Researcher: The target is a DUF4911 domain-containing protein: MKSYEYIISTDKYNIDFINKVVEAYEGLAIIRTLDRKEGLIKLLTNTYFIDDINLLIDKFRKNGIDMKILEERVWKGEL

The starting nanobody, numbered sequentially, is: EVQLLESGGGLVQPGGSLRLSCAASGFSNEDDNMSWVRQAPGKGPEWVSGINRNGVFIYYARSVEGRFTISRDNSKNTLYLQMNSLRAEDTAVYYCAKFVGQPEFDGGGVFYHRGQGTLVTVSS

This is the structural model for those sequences.
Amino acid sequence: MKSYEYIISTDKYNIDFINKVVEAYEGLAIIRTLDRKEGLIKLLTNTYFIDDINLLIDKFRKNGIDMKILEERVWKGEL
Amino acid sequence: EVQLLESGGGLVQPGGSLRLSCAASGFSNEDDNMSWVRQAPGKGPEWVSGINRNGVFIYYARSVEGRFTISRDNSKNTLYLQMNSLRAEDTAVYYCAKFVGQPEFDGGGVFYHRGQGTLVTVSS
């Protein structure tokens, strides 16, 4: 089981709502804002939840909350 | 311009119920996600619940989960909060709110439009 991250572009006006929704799924993922003006966020999870996160992202998109995956990878432990 | 008007607050006994309403208008290019935030005297804001335009995404604070229900009626531009099993710690001014995003030069924090609020007092 390894950490996994997504780099996502979204509408900046959705960032705080996305954060609240993801927080309600306790233990699924956390959101970090990388660039608030550009709507750039990082979603941190683990490899066990990749399929669940992909489904959630698709559900966001289908329901008017744009989310574009720019990158996804096993987390490398940046310091 | 966004305009928000809360109503339905009042004095209620512990275990009682209230239904708050928020009349909303003036939405811009921003999305239509709506939330309820409350602020008890001398405390910071607490985000109680939120809902997206079509109601598919809903969140609740853990402190109110199972007791409060958010809903909206888009034909009336109205947001609702049904509050059941009220407790003394639910006493606060309740605001409906819409996230604005962060201004270019702000130092952080969450920005939102809100109305004047409606007072809920839970007391025996």
């Amino acid at each position: 089981m390894k950490s996994y991250e997504y780099i996502i572009s979204t509408d900046k006006y959705n960032i705080d709502f996305i954060n609240k929704v993801v927080e309600a799924y306790e233990g699924l993922a956390i959101i970090r804002t990388l660039d608030r003006k550009e709507g750039l966020i990082k979603l941190l999870t683990n490899t066990y939840f990749i399929d669940d996160i992909n489904l959630l992202i698709d559900k966001f998109r289908k329901n008017g909350i744009d989310m574009k995956i720019l990158e996804e990878r096993v987390w490398k432990g940046e310091l | 311009e966004v305009q928000l008007l809360e109503s339905g607050g009042g004095l209620v006994q512990p275990g009682g119920s209230l239904r708050l309403s928020c009349a909303a208008s003036g939405f811009s290019n921003e999305d239509d996600n709506m939330s309820w935030v409350r602020q008890a005297p001398g405390k910071g804001p607490e985000w109680v619940s939120g809902i997206n335009r079509n109601g598919v995404f809903i969140y609740y604070a853990r402190s109110v989960e199972g007791r409060f229900t958010i809903s909206r009626d888009n034909s009336k531009n109205t947001l609702y909060l049904q509050m059941n099993s009220l407790r003394a710690e639910d006493t606060a001014v309740y605001y409906c709110a819409k996230f604005v995003g962060q201004p270019e030069f702000d130092g952080g924090g969450v920005f939102y439009h809100r109305g004047q609020g409606t007072l809920v007092t839970v007391s025996s």

Modeller: The structures are computed, so every binding effect is a prediction rather than a measurement.

Researcher: In the binder's CDR2, F57 contacts target F17, V21, L56, K59, F60 and N63, while Y59 meets target F17, K20 and V21. What does F57M+Y59Q do to binding?

Modeller: Predicted binding falls sharply, so the parent stays. No reliable pose emerges, perhaps because losing both rings leaves this largely hydrophobic patch poorly covered.

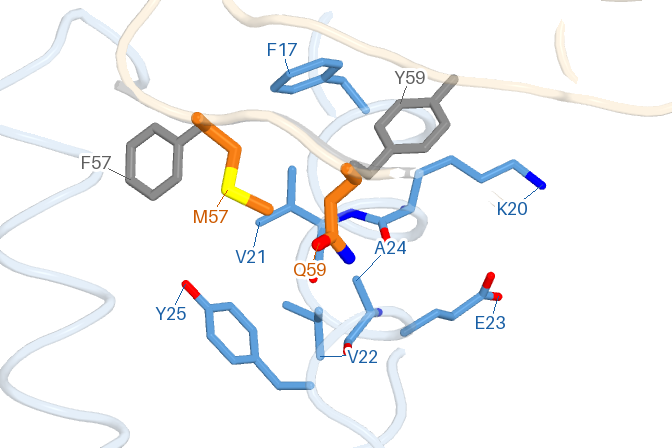
F57M+Y59Q on the parent's pose, with old side chains gray, new ones orange and target residues, including F17, K20 and V21, blue. Each close-up shows one of several predicted models, with close polar atoms joined by dashes; only those that persist from model to model count as bonds in the text.

Researcher: Binder I51 grazes target F17; in CDR3, G109 grazes target R36 and V110 rests against target D16. Does I51V+G109Y+V110R impair binding?

Modeller: Yes, severely in the prediction, and the parent stays. There is no dependable pose; the larger CDR3 side chains may crowd the interface.

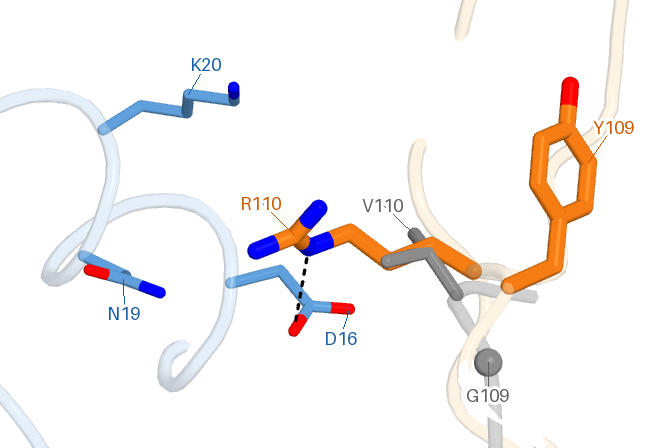
V110R+G109Y with target D16, N19 and K20.

Researcher: CDR3's P103 and G107 make no lasting contact. Will the target be bound less tightly after P103S+G107S?

Modeller: No, more tightly, as modelled, and this becomes the parent. S103 only brushes target R36 and S107 makes no stable contact, so contacts hardly explain the gain.

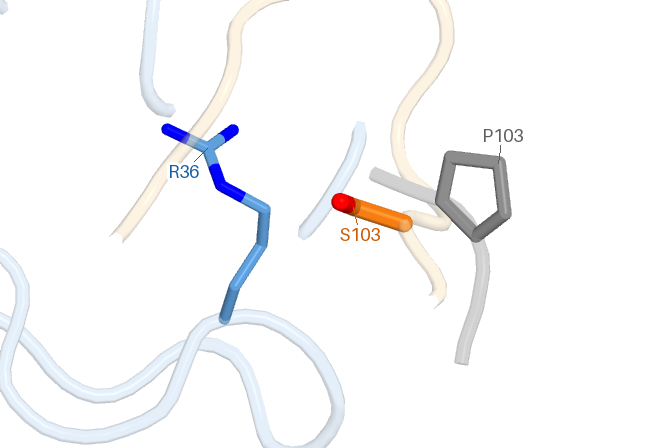
P103S with target R36.

Researcher: In CDR3, Q102 grazes target K12 and D106 has no regular partner. Summarise the effect of Q102D+D106N.

Modeller: Reduced predicted binding; neither is kept. D102 lacks a stable contact and N106 brushes target R36, small changes that leave the cause unclear.

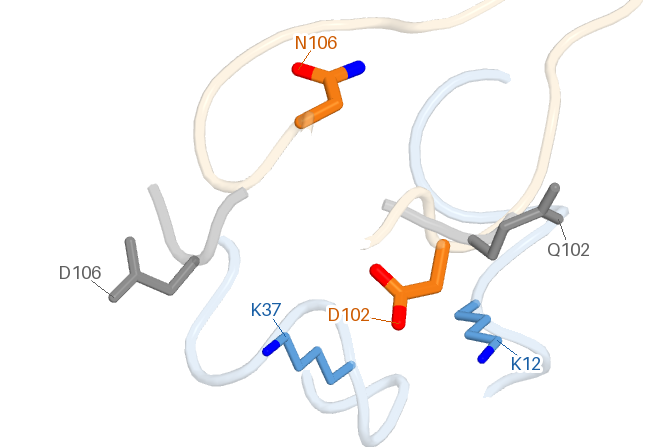
Q102D+D106N with target K12 and K37, the parent overlaid on the new pose.

Researcher: Binder F57 covers the hydrophobic patch, and CDR3's F99 lies against target D16 and F17. Is binding impaired by F57Q+F99N?

Modeller: Yes, the predicted loss is large, and the parent stands. The binder cannot be placed reliably, probably because polar amides replace two rings suited to burying target F17.

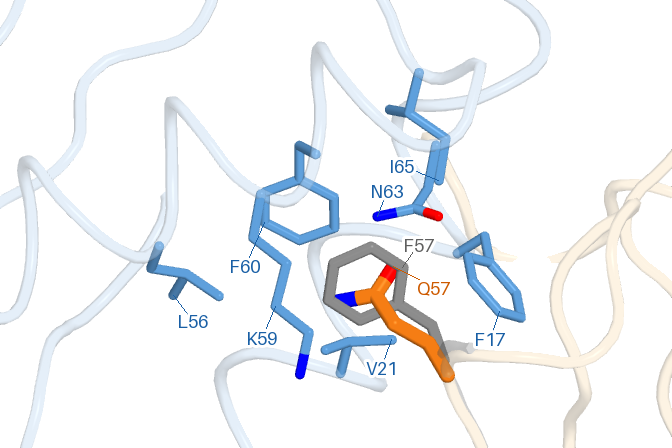
F57Q on the parent's pose, with target F17, V21, L56 and F60.

Researcher: CDR1's N29 and CDR3's F105 lack stable contacts, while V110 meets target D16. Will N29Y+F105S+V110P loosen binding?

Modeller: No, it is predicted to tighten, and all three carry forward. Y29 finds no partner, S105 brushes target R36, and P110 keeps the D16 contact. Proline may steady the loop, but its contribution isn't isolated.

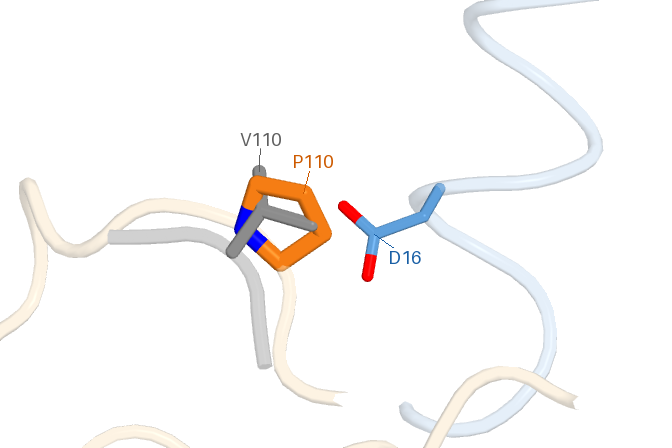
V110P with target D16.

Researcher: CDR1's N33 hydrogen-bonds to target N14 and contacts F17. Binder V56 meets target K59 and N63, and binder E104 grazes target K37. What follows from N33P+V56G+E104D?

Modeller: Much weaker computed binding, so the parent stays. No pose is convincing. Proline lacks asparagine's hydrogen-bonding amide and glycine has no side chain to pack; either could matter.

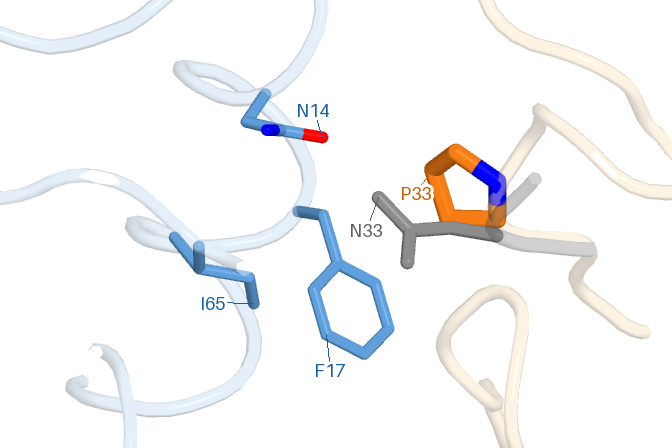
N33P with target N14, F17 and I65.

Researcher: CDR2's G50 grazes target F17, and CDR3's G108 has no lasting contact. Does G50M+G108D harm binding?

Modeller: Yes, greatly, by prediction, and the design is dropped. It has no reliable pose; methionine may not fit where glycine sits beside target F17.

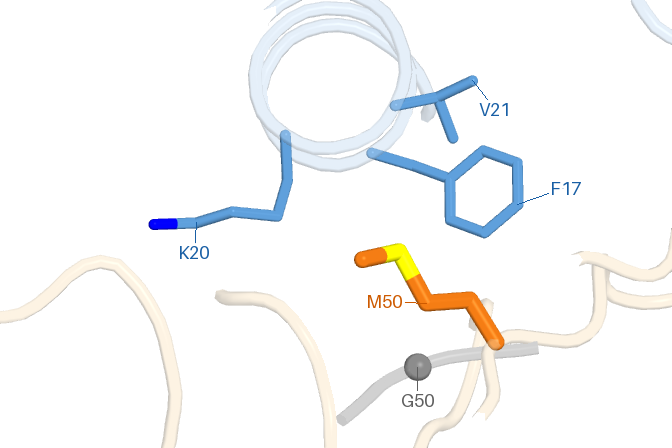
G50M with target F17, K20 and V21.

Researcher: Binder F57 sits on the hydrophobic patch, and CDR3's G101 skims target K12 and Y13. Is the target held less tightly after F57M+G101A?

Modeller: No, about equally in the model, so the parent stays. M57 contacts target F17, K59, F60 and N63 but not V21 or L56, and binder V56 loses target K59. Meanwhile A101 settles against target K12 and Y13, and binder F99 reaches target K20, possibly compensating. This tolerance of methionine casts suspicion on Y59Q in the first design.

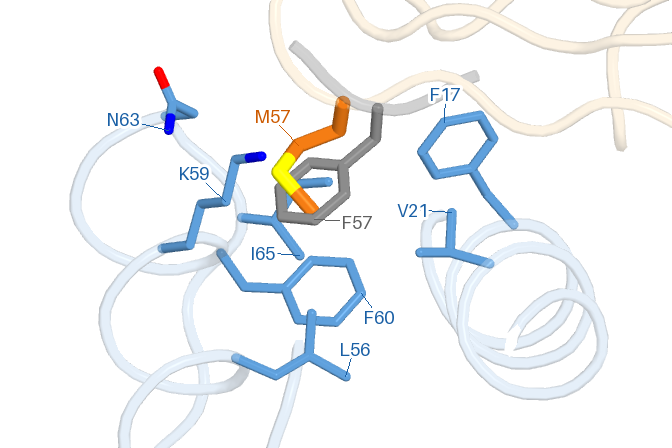
F57M with target F17, V21, L56, K59, F60 and N63.

Researcher: Binder V56 leans on target K59 and N63, and binder F99 on target D16 and F17. Sum up V56Q+F99K.

Modeller: Greatly reduced predicted binding; neither is kept. No trustworthy pose appears. Lysine could in principle pair with target D16, but probably replaces the ring against F17 poorly.

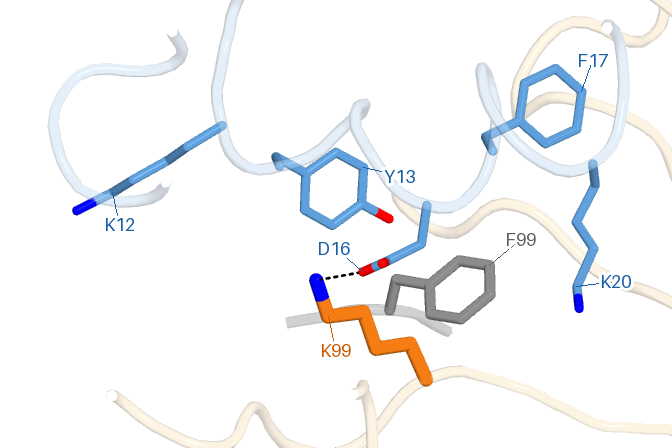
F99K with target Y13, D16, F17 and K20.

Researcher: CDR2's N54 hydrogen-bonds to target N63. In CDR3, S103 skims target R36 and K37, and E104 also skims K37. Is binding impaired by N54P+S103N+E104Y?

Modeller: Yes, heavily, as computed, and the parent remains. The pose is uncertain; proline would remove the hydrogen-bonding side chain and might distort CDR2.

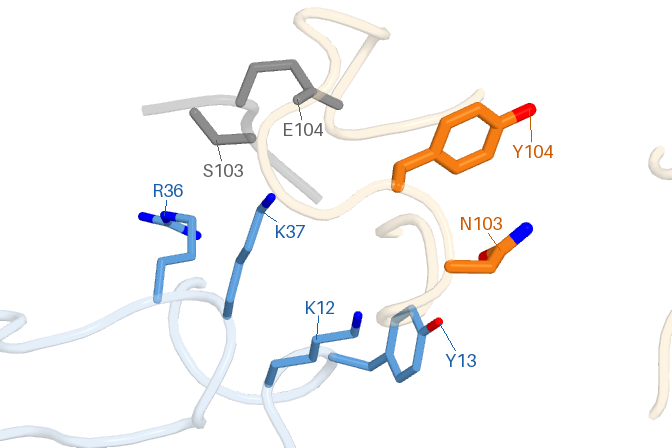
S103N+E104Y on the parent's pose, with target K12, Y13, R36 and K37.

Researcher: Binder F99 contacts target D16 and F17, while binder S105 grazes target R36. Will F99L+S105D weaken the hold?

Modeller: Yes, a far weaker hold is expected, so both are dropped. L99 only skims target Y13, D16 and F17, and D105 has no stable contact. Hydrophobicity alone seems insufficient at 99, though S105D may contribute.

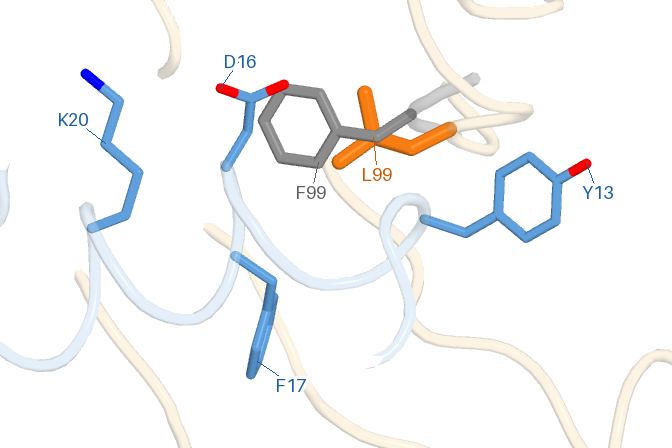
F99L with target Y13, D16, F17 and K20.

Researcher: Binder F57 occupies the patch around target V21 and F60, while binder D106 lacks a partner. What is the consequence of F57Y+D106Y?

Modeller: Far weaker modelled binding; the parent stays. The binder docks differently, with Y57 disengaged and Y106 against target L55. The hydrophobic patch may disfavor a hydroxyl, or Y106 may encourage the other pose.

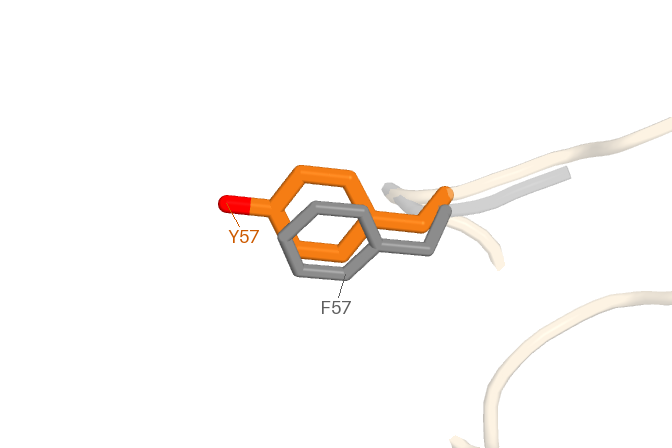
F57Y, the parent overlaid on the new pose, with no target residue near enough to draw.

Researcher: Binder N54 hydrogen-bonds to target N63, V56 meets target K59 and N63, and P110 meets target D16. Does N54T+V56H+P110R impair binding?

Modeller: Yes, drastically in the prediction, and none is kept. No dependable pose forms. Both designs with R110 fare badly despite target D16's opposite charge, hinting that fit matters more, although both carry other mutations.

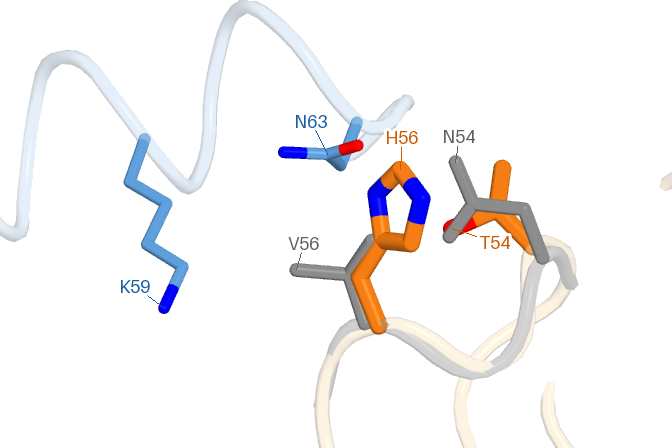
N54T+V56H on the parent's pose, with target K59 and N63.

Researcher: Binder Q102 now grazes target R36, and G108 still lacks a partner. Will the target be bound less tightly after Q102D+G108D?

Modeller: No, more tightly, by prediction, making this the parent. D102 forms a salt bridge with target K12 and lies against R36. Binder D108 and G101 make backbone hydrogen bonds to target R36, while binder F111 contacts R36 and makes one to target D16. Added negative charge plausibly suits this basic patch. Each mutation appeared earlier in a weaker design, so its companions and the surrounding loop seem to matter.

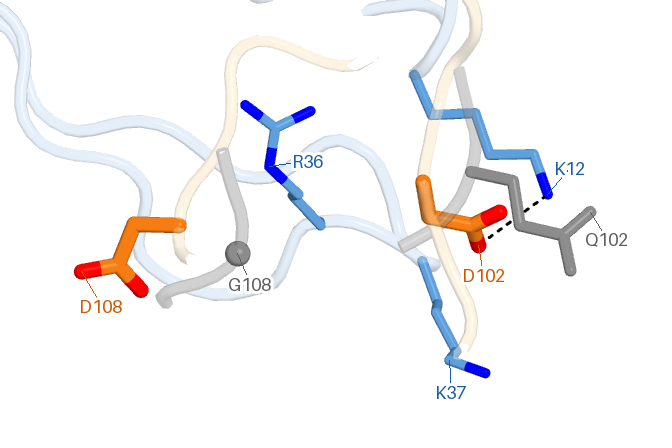
Q102D+G108D with target K12, R36 and K37.

Researcher: CDR2's N52 contacts target F17 and hydrogen-bonds to the backbone of N63; CDR3's F111 engages target D16 and R36. Summarise N52Q+F111Y.

Modeller: Much reduced predicted binding, so the parent stays. The pose shifts, neither new residue holds a contact, and binder V56 and D108 lose target K59 and R36, respectively. Even slight enlargement may exceed the room at one of these sites.

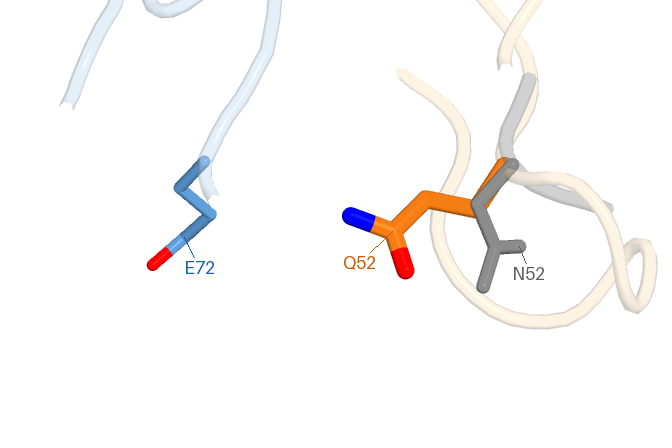
N52Q with target E72, the parent overlaid on the new pose.

Researcher: In CDR2, I51 grazes target F17, and Y59 rests on target F17 and K20. Is binding impaired by I51F+Y59K?

Modeller: Yes, severely, as modelled; neither is kept. In a different pose, F51 makes a backbone hydrogen bond to target K20 and binder K59 is disengaged. Losing the ring and placing a positive charge near K20 may both hurt, as may the bulk at 51.

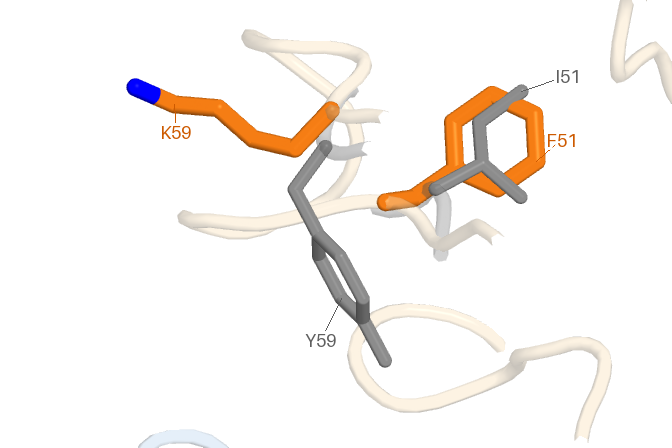
I51F+Y59K, the parent overlaid on the new pose, with no target residue near enough to draw.

Researcher: Which design is best overall?

Modeller: N29Y+Q102D+P103S+F105S+G107S+G108D+V110P, with a confidently modelled interface and far better predicted binding than the start: EVQLLESGGGLVQPGGSLRLSCAASGFSYEDDNMSWVRQAPGKGPEWVSGINRNGVFIYYARSVEGRFTISRDNSKNTLYLQMNSLRAEDTAVYYCAKFVGDSESDSDGPFYHRGQGTLVTVSS

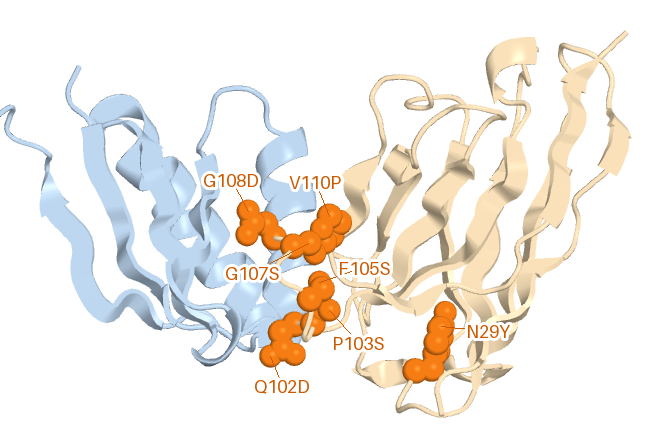
The final complex, target pale blue and binder pale orange, with mutated side chains as orange spheres.

Researcher: What does this target want from a binder?

Modeller: The predictions favor aromatic binder residues F57, Y59 and F99 around target F17, with methionine tolerated at 57 alongside G101A. Around them, binder asparagines 33, 52 and 54 hydrogen-bond to target N14 or N63, V56 meets target K59, and framework W47 meets target K20. In CDR3, they favor aspartates at 102 and 108 facing the target's K12 and R36 patch, a compact residue at 110 against target D16, and F111 beside target R36.

They disfavor designs that make the aromatic positions more polar, shrink 99, put proline at 33 or 54, or enlarge 50, 52 or 110. Since the mutations come in groups, each single-position preference remains an inference.